A methionine, grouped with leucine, isoleucine and phenylalanine side chains, marked the hydrophobic part of the site studied on this LexA family protein from Alteromonas. All structures and binding effects described here were computed rather than measured, and however plausible, they remain predictions.

Target sequence: MLKVLKLKIQAGIVGFESPASGYVEQSINLDSLLIDKPAATFIGLAQGNSMVGDGIFDGDLLIISRSEPIKDNAVVVCAVGGEFVCKRLDMRNRRLLSSSPDYPPYQISDADDFTIEGTVIRSVRLFKPLNIQ

Starting minibinder, 65 residues: NKEKKRRPFKFIFKQQKNKAKKFSKEEYLEALENLLEQAKEYAEDEEDYEEFLSLIDEFKEAYEN

Computed backbone of the complex, before any changes:
Amino acid sequence: MLKVLKLKIQAGIVGFESPASGYVEQSINLDSLLIDKPAATFIGLAQGNSMVGDGIFDGDLLIISRSEPIKDNAVVVCAVGGEFVCKRLDMRNRRLLSSSPDYPPYQISDADDFTIEGTVIRSVRLFKPLNIQ
Amino acid sequence: NKEKKRRPFKFIFKQQKNKAKKFSKEEYLEALENLLEQAKEYAEDEEDYEEFLSLIDEFKEAYEN
């Protein structure tokens, strides 16, 4: 049973505005909250800083959908050379972009062996690290 | 020489065709629905739309075979 705020939290110095109860208890779990189609979804851990301009930081959880339509400017996970990489898709110019100035665009050629594995639909910032091995 | 004018739909189609054999039935049906909708979205005229529908038939063939 999760306590859920029904009021928006201000991200500022003033904080909460009212003593009125902003909590309700609901019978939900996080996978129901964050995942639309579990059978078409997988989870990844972000590594590195190439996507900080999209608000994706090292250690974030990525929720990746295989069933979302592939759209221009989506954040996608690609399989390249046996590794998974997270990039912004520029379909009009056929490029994979990082959202950091230190990483140049990658031009997609017809000869490239790469696959868009899915679209990042949500990320979860972990201010307290997970204790996983 | 080869003029670079790539339509976004052909890119989407190629990605989905390359994954067709790996789709579950549910994923395939979702991808097919999305391709049909995107064919309408990206086609600029009837000739585009007819070409896009024929590409979608290639996608169906790739899943089924």
């Amino acid at each position: 049973m999760l306590k859920v705020l029904k009021l928006k939290i201000q991200a500022g110095i003033v904080g909460f505005e009212s003593p009125a109860s902003g909590y309700v208890e609901q019978s939900i779990n996080l996978d129901s909250l964050l995942i639309d189609k579990p059978a078409a979804t997988f989870i990844g851990l972000a590594q590195g800083n190439s996507m900080v301009g999209d608000g994706i930081f090292d250690g974030d959880l990525l929720i990746i959908s295989r069933s979302e339509p592939i759209k221009d400017n989506a954040v996608v996970v690609c399989a390249v050379g046996g590794e998974f990489v997270c990039k912004r898709l520029d379909m009009r110019n056929r490029r994979l972009l990082s959202s950091s100035p230190d990483y140049p665009p990658y031009q997609i050629s017809d000869a490239d062996d790469f696959t868009i594995e899915g679209t990042v639909i949500r990320s979860v910032r972990l201010f307290k690290p997970l204790n996983i091995q | 020489n080869k003029e670079k004018k790539r339509r976004p739909f052909k890119f989407i189609f190629k990605q989905q065709k390359n994954k067709a054999k790996k789709f579950s039935k549910e994923e395939y049906l979702e991808a097919l629905e999305n391709l049909l909708e995107q064919a309408k979205e990206y086609a600029e005229d009837e000739e585009d739309y007819e070409e896009f529908l024929s590409l979608i038939d290639e996608f169906k063939e790739a899943y089924e075979n």

On the binder's first helix, Pro8, Phe11 and Ile12 met that methionine, target Met91, while Gln15 and Lys19 hydrogen-bonded to the backbone of target Ile116. The second helix faced target loops through Glu27, Glu30, Asn34 and Gln38. Each design was made from, and compared with, the best so far, called the parent.

## Design 1

Glu26→Leu, Glu27→Arg and Asn34→His were predicted to destabilize the complex and were discarded. No reliable pose emerged. In the parent, Glu26 only grazed the target, but Glu27 paired with target Arg66 and Asn34 bonded to the Ser67 backbone, so charge repulsion or a lost hydrogen bond may have been responsible.

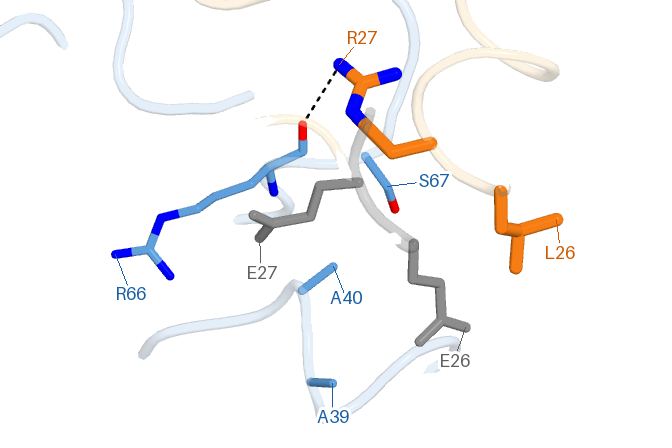
Glu27→Arg and Glu26→Leu near target Ala39, Ala40, Arg66 and Ser67, with old side chains gray, new ones orange and target residues blue. These views use one predicted model apiece and draw its polar contacts as dashes; a bond that most other predictions lack is treated as absent in the text.

## Design 2

Introducing Lys22→Arg and Glu30→Trp improved predicted binding, giving a new parent. Lys22 had lacked a steady partner, whereas Arg22 formed a salt bridge with target Glu117. Trp30 gave up a salt bridge to target Lys37 but spread its ring against Lys37, Ala39, Ala40 and Ser67. Either gain may have outweighed binder Gln15's loss of contact with target Ile70.

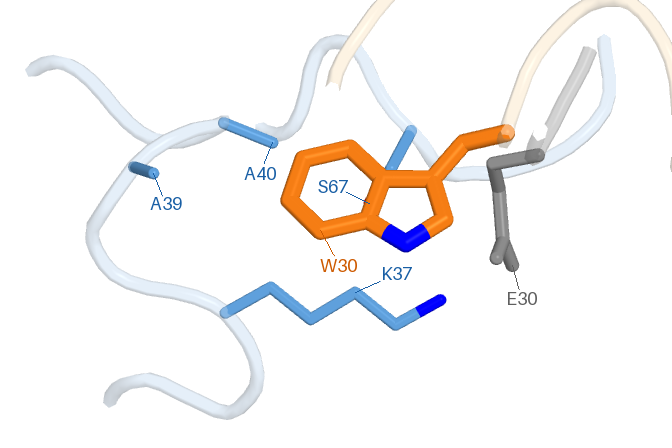
Glu30→Trp with target Lys37, Ala39, Ala40 and Ser67.

## Design 3

All told, the Lys4→Ile, Pro8→Met and Ile12→Val variant was predicted to bind more strongly, and it became the parent. Ile4 rested against target Arg92, which Lys4 had only brushed. Met8 reached beyond target Met91 to Asp72 and Arg92, while Val12 preserved contact with Ile70 and Met91. Replacing proline may also have steadied the helix, although no mutation was tested alone.

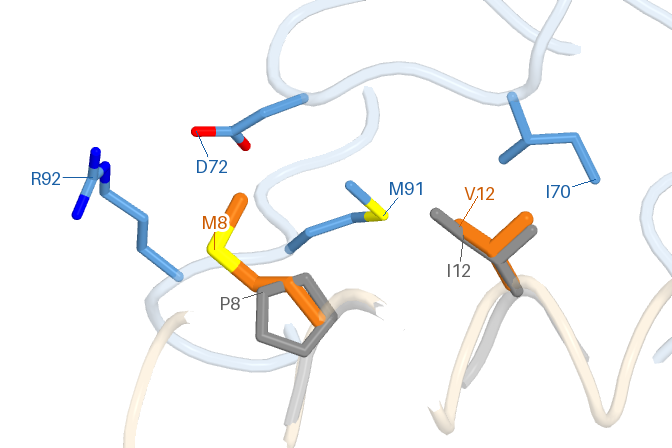
Pro8→Met and Ile12→Val with target Ile70, Asp72, Met91 and Arg92.

## Design 4

Checked in silico, Met8→Lys with Gln16→Phe looked like a large downgrade and was dropped. Lys8 formed a salt bridge with target Asp72 but lost Arg92, and Phe16 gained packing against target Ser67 and Ile70. Contacts also shifted elsewhere, without clearly explaining the decline. A charge beside hydrophobic Met91 was one possible cost.

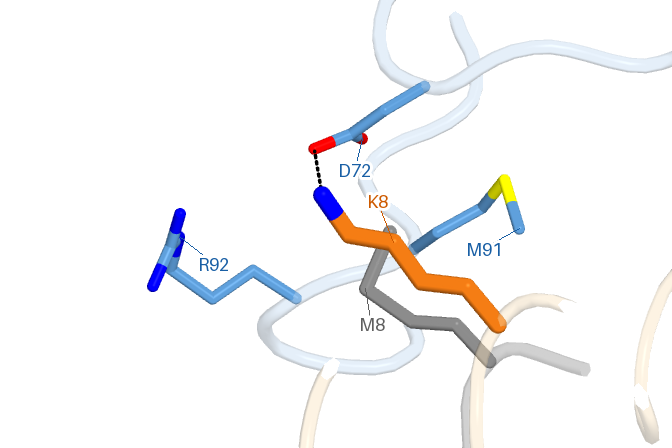
Met8→Lys with target Asp72, Met91 and Arg92.

## Design 5

Phe13→Met and Glu26→Lys produced tighter modelled binding and were carried forward. Neither new side chain touched the target steadily, and of the old pair only Glu26 had grazed it, at Ala39. Binder Gln15 gained packing against target Ile70 and Thr115, suggesting an indirect benefit.

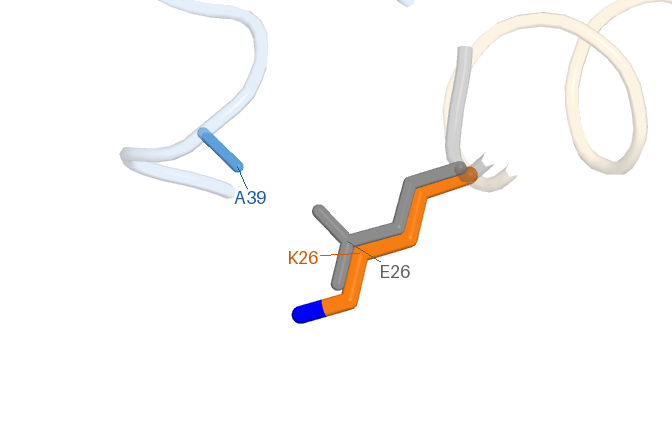
Glu26→Lys near target Ala39.

## Design 6

The predicted outcome of Asn1→Met and Glu27→Thr was a less stable complex, so the parent stood. Position 1 lost only a glancing contact. Thr27 bonded to the backbone of target Ala39 but forfeited the Arg66 salt bridge, plausibly a poor exchange. Binder Gln15 also lost its Ile70 contact and its bond to the target's Phe114 backbone.

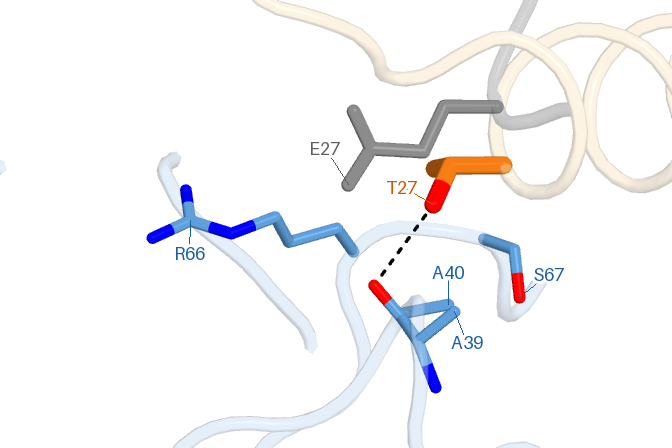
Glu27→Thr with target Ala39, Ala40, Arg66 and Ser67.

## Design 7

Introducing Lys14→His and Asn34→Tyr brought a steep decline in predicted binding, and neither was kept. The binder could not be placed reliably. Lys14 had been peripheral, whereas Asn34 had bonded to target Ser67 and lain against Pro69, where a bulky ring may have fitted poorly.

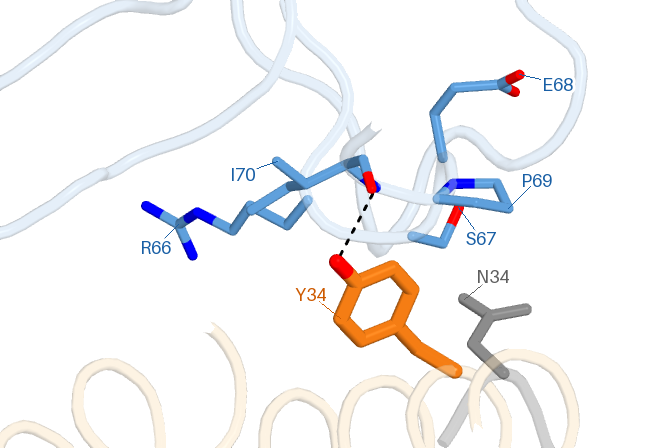
Asn34→Tyr beside the target loop from Arg66 to Ile70.

## Design 8

The Arg7→Gln, Gln15→Asn and Gln38→Arg variant was predicted to bind far more weakly and was rejected, its pose uncertain. Each original residue had hydrogen-bonded to target backbone: Arg7 at Arg92, Gln15 at Phe114 and Ile116, and Gln38 at Ile70. Such bonds depend on reach, so even shortening glutamine to asparagine could have broken them.

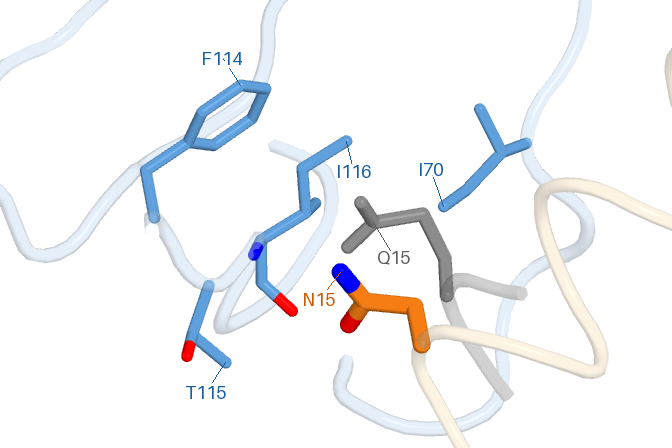
Gln15→Asn with target Ile70, Phe114, Thr115 and Ile116.

## Design 9

In silico, Arg7→Ile with Asn18→Thr appeared to be a major downgrade and was set aside. Position 18 remained marginal, but Ile7 lost both the backbone bond to target Arg92 and the packing against Arg94. The long arginine had probably been useful despite Arg94's like charge.

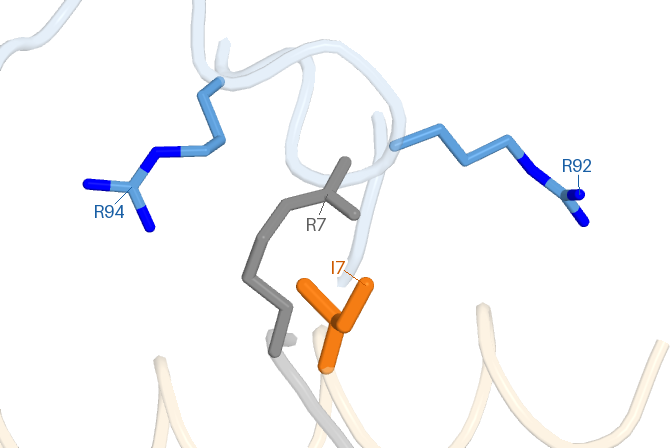
Arg7→Ile near target Arg92 and Arg94.

## Design 10

What Arg7→Asp and Gln15→His produced was weaker predicted binding, leaving the parent in place. Although opposite in charge to target Arg94, the short Asp7 scarcely reached it and lost the Arg92 bond. His15 retained the backbone bond to target Ile116 but not that to Phe114, apparently a partial substitute for glutamine.

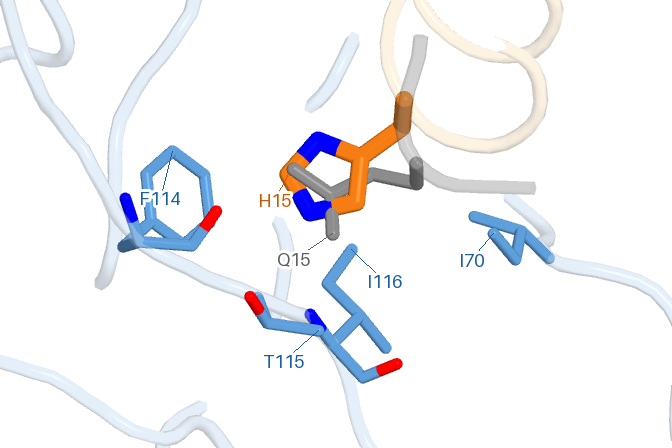
Gln15→His with target Ile70, Phe114, Thr115 and Ile116.

## Design 11

Phe11→Leu and Asn34→Arg greatly destabilized the modelled complex and were discarded. No dependable pose remained. Phe11 had nestled among target Leu89, Met91, Ile108, Phe114 and Ile116, a patch that leucine may have underfilled, while arginine may have been too long to reproduce Asn34's backbone bond.

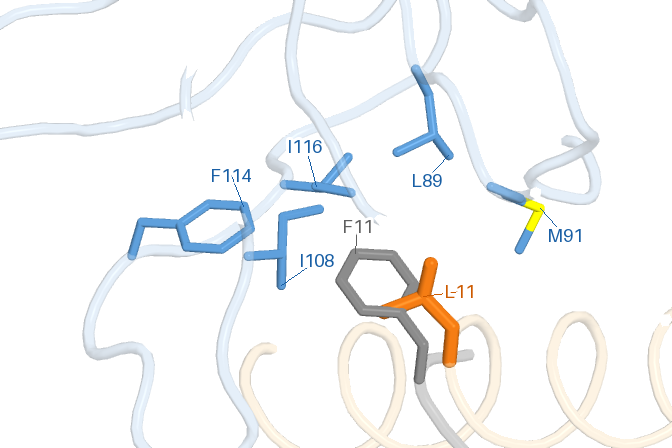
Phe11→Leu with target Leu89, Met91, Ile108, Phe114 and Ile116.

## Design 12

With Ile4→Val, Phe11→His and Gln15→Leu came a sharp fall in predicted binding, and the parent was retained. The new contacts were uncertain. Histidine brought polarity to a hydrophobic position, leucine could not supply Gln15's side-chain hydrogen bonds, and valine shortened the residue facing target Arg92. Any of these could have contributed.

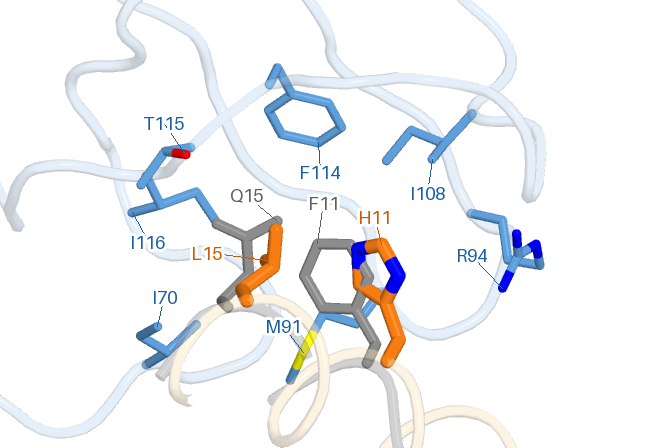
Phe11→His and Gln15→Leu, laid onto the parent's pose, near target Ile70, Met91, Phe114 and Ile116.

## Design 13

Overall, the Asn1→Leu and Gln38→Lys variant was computed to bind much more weakly and was dropped. It found no convincing position on the target. Since Asn1 had hardly touched target Arg92, losing Gln38's bond to the Ile70 backbone seemed the likelier cause.

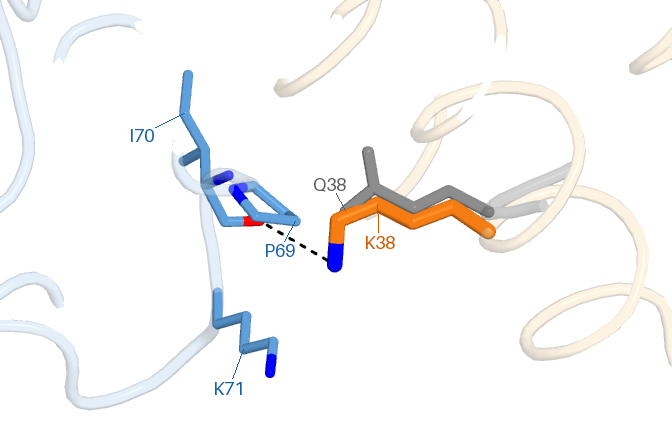
Gln38→Lys near target Pro69, Ile70 and Lys71.

## Design 14

Assessed computationally, Phe11→Leu, Gln15→Phe and Glu27→Ala looked like a severe downgrade and were not kept. The pose was unresolved. The design had removed the ring facing target Met91, the amide bonding to Phe114 and Ile116, and the charge paired with Arg66, and their costs could not be separated.

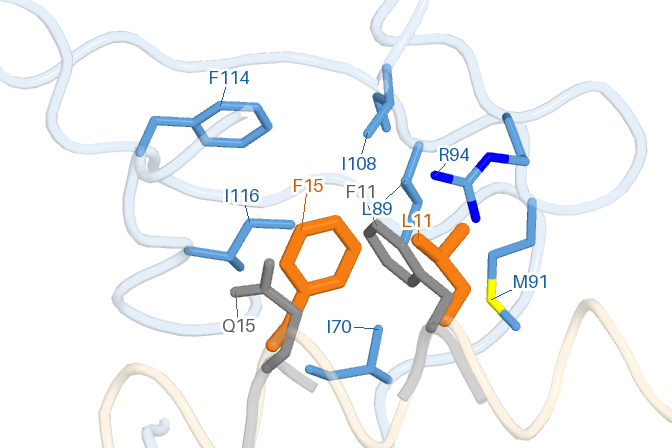
Phe11→Leu and Gln15→Phe near target Ile70, Met91, Phe114 and Ile116.

## Design 15

Gln15→Ser, Glu27→Tyr and Gln38→Leu produced far weaker predicted binding, so the parent stayed. No trustworthy pose was obtained. Serine was probably too short to reach the target's Ile116 backbone, tyrosine lacked the charge for Arg66, and leucine's side chain could not bond to Ile70.

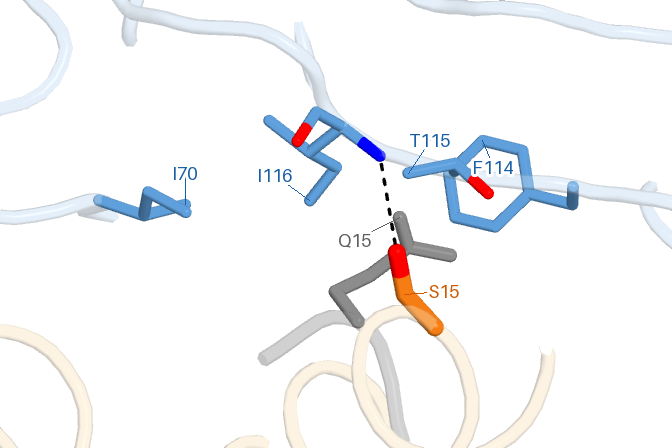
Gln15→Ser with target Ile70, Phe114, Thr115 and Ile116.

## Design 16

The computed outcome of Met8→Asp, Phe11→Met and Asn34→Trp was a strongly destabilized complex, and the design was rejected. Asp8 and Met11 touched only target Met91, while Trp34 lay against Glu68 and Pro69 without the Ser67 bond. New bonds from binder Gln16 and Lys19 to target backbone apparently did not compensate.

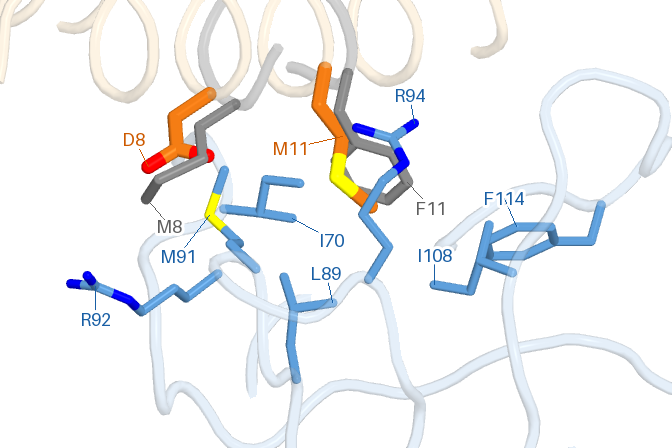
Phe11→Met and Met8→Asp near target Leu89, Met91, Arg92, Ile108 and Phe114.

## Design 17

Introducing Arg22→Lys and Asn34→Gln caused a large decline in predicted binding, and neither was adopted. Lys22 still paired with target Glu117, but Gln34 lost the Ser67 backbone bond while keeping Pro69, and binder Trp30 lost target Ala40. One extra methylene at position 34 may have spoiled the geometry, though a cost from Lys22 could not be excluded.

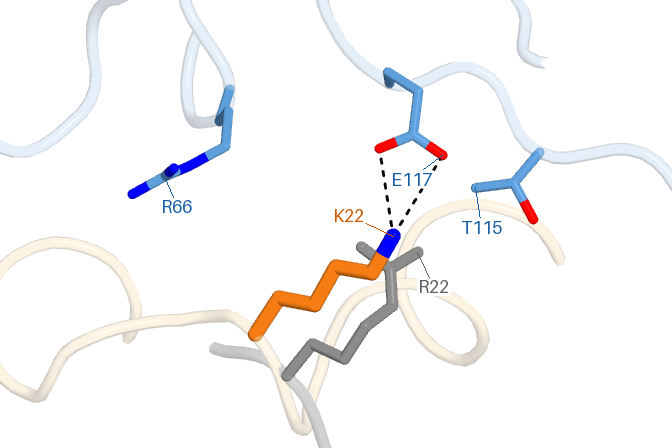
Arg22→Lys with target Arg66, Thr115 and Glu117.

## What the predictions favored

Design 5 was the best overall, with far better predicted binding than the start. It carried Lys4→Ile, Pro8→Met, Ile12→Val, Phe13→Met, Lys22→Arg, Glu26→Lys and Glu30→Trp.

Final sequence: NKEIKRRMFKFVMKQQKNKAKRFSKKEYLWALENLLEQAKEYAEDEEDYEEFLSLIDEFKEAYEN

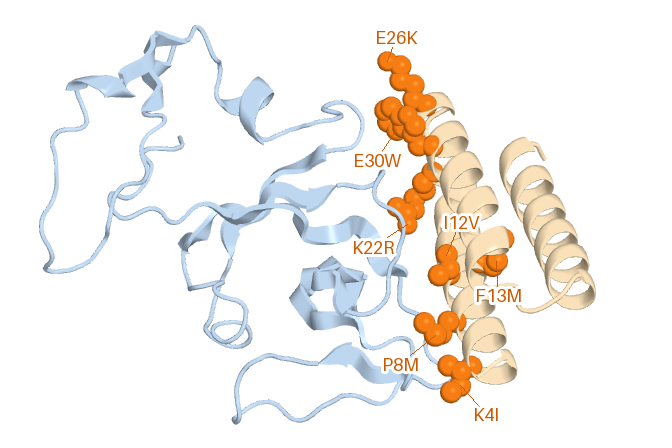
The final complex, with the target pale blue, the binder pale orange and side chains differing from the start as orange spheres.

Because mutations came in groups, preferences at single positions remained inferences. The predictions favored an aromatic Phe11 on the target's hydrophobic patch, with nonpolar Ile4, Met8 and Val12 covering the surface around target Met91 and Arg92, and a broad Trp30 against target Lys37, Ala40 and Ser67. Around this packing, they favored polar side chains long enough, and no longer, to bond to target backbone: Arg7, Gln15, Asn34 and Gln38, accompanied by Lys19, which was never varied. Binder Arg22 and Glu27 supplied complementary charges for target Glu117 and Arg66, respectively.

The predictions argued against a charge at binder position 8, a smaller or more polar residue at 11, loss of the acid at 27, and replacement of the backbone-bonding residues at 7, 15, 34 and 38, even by close chemical relatives.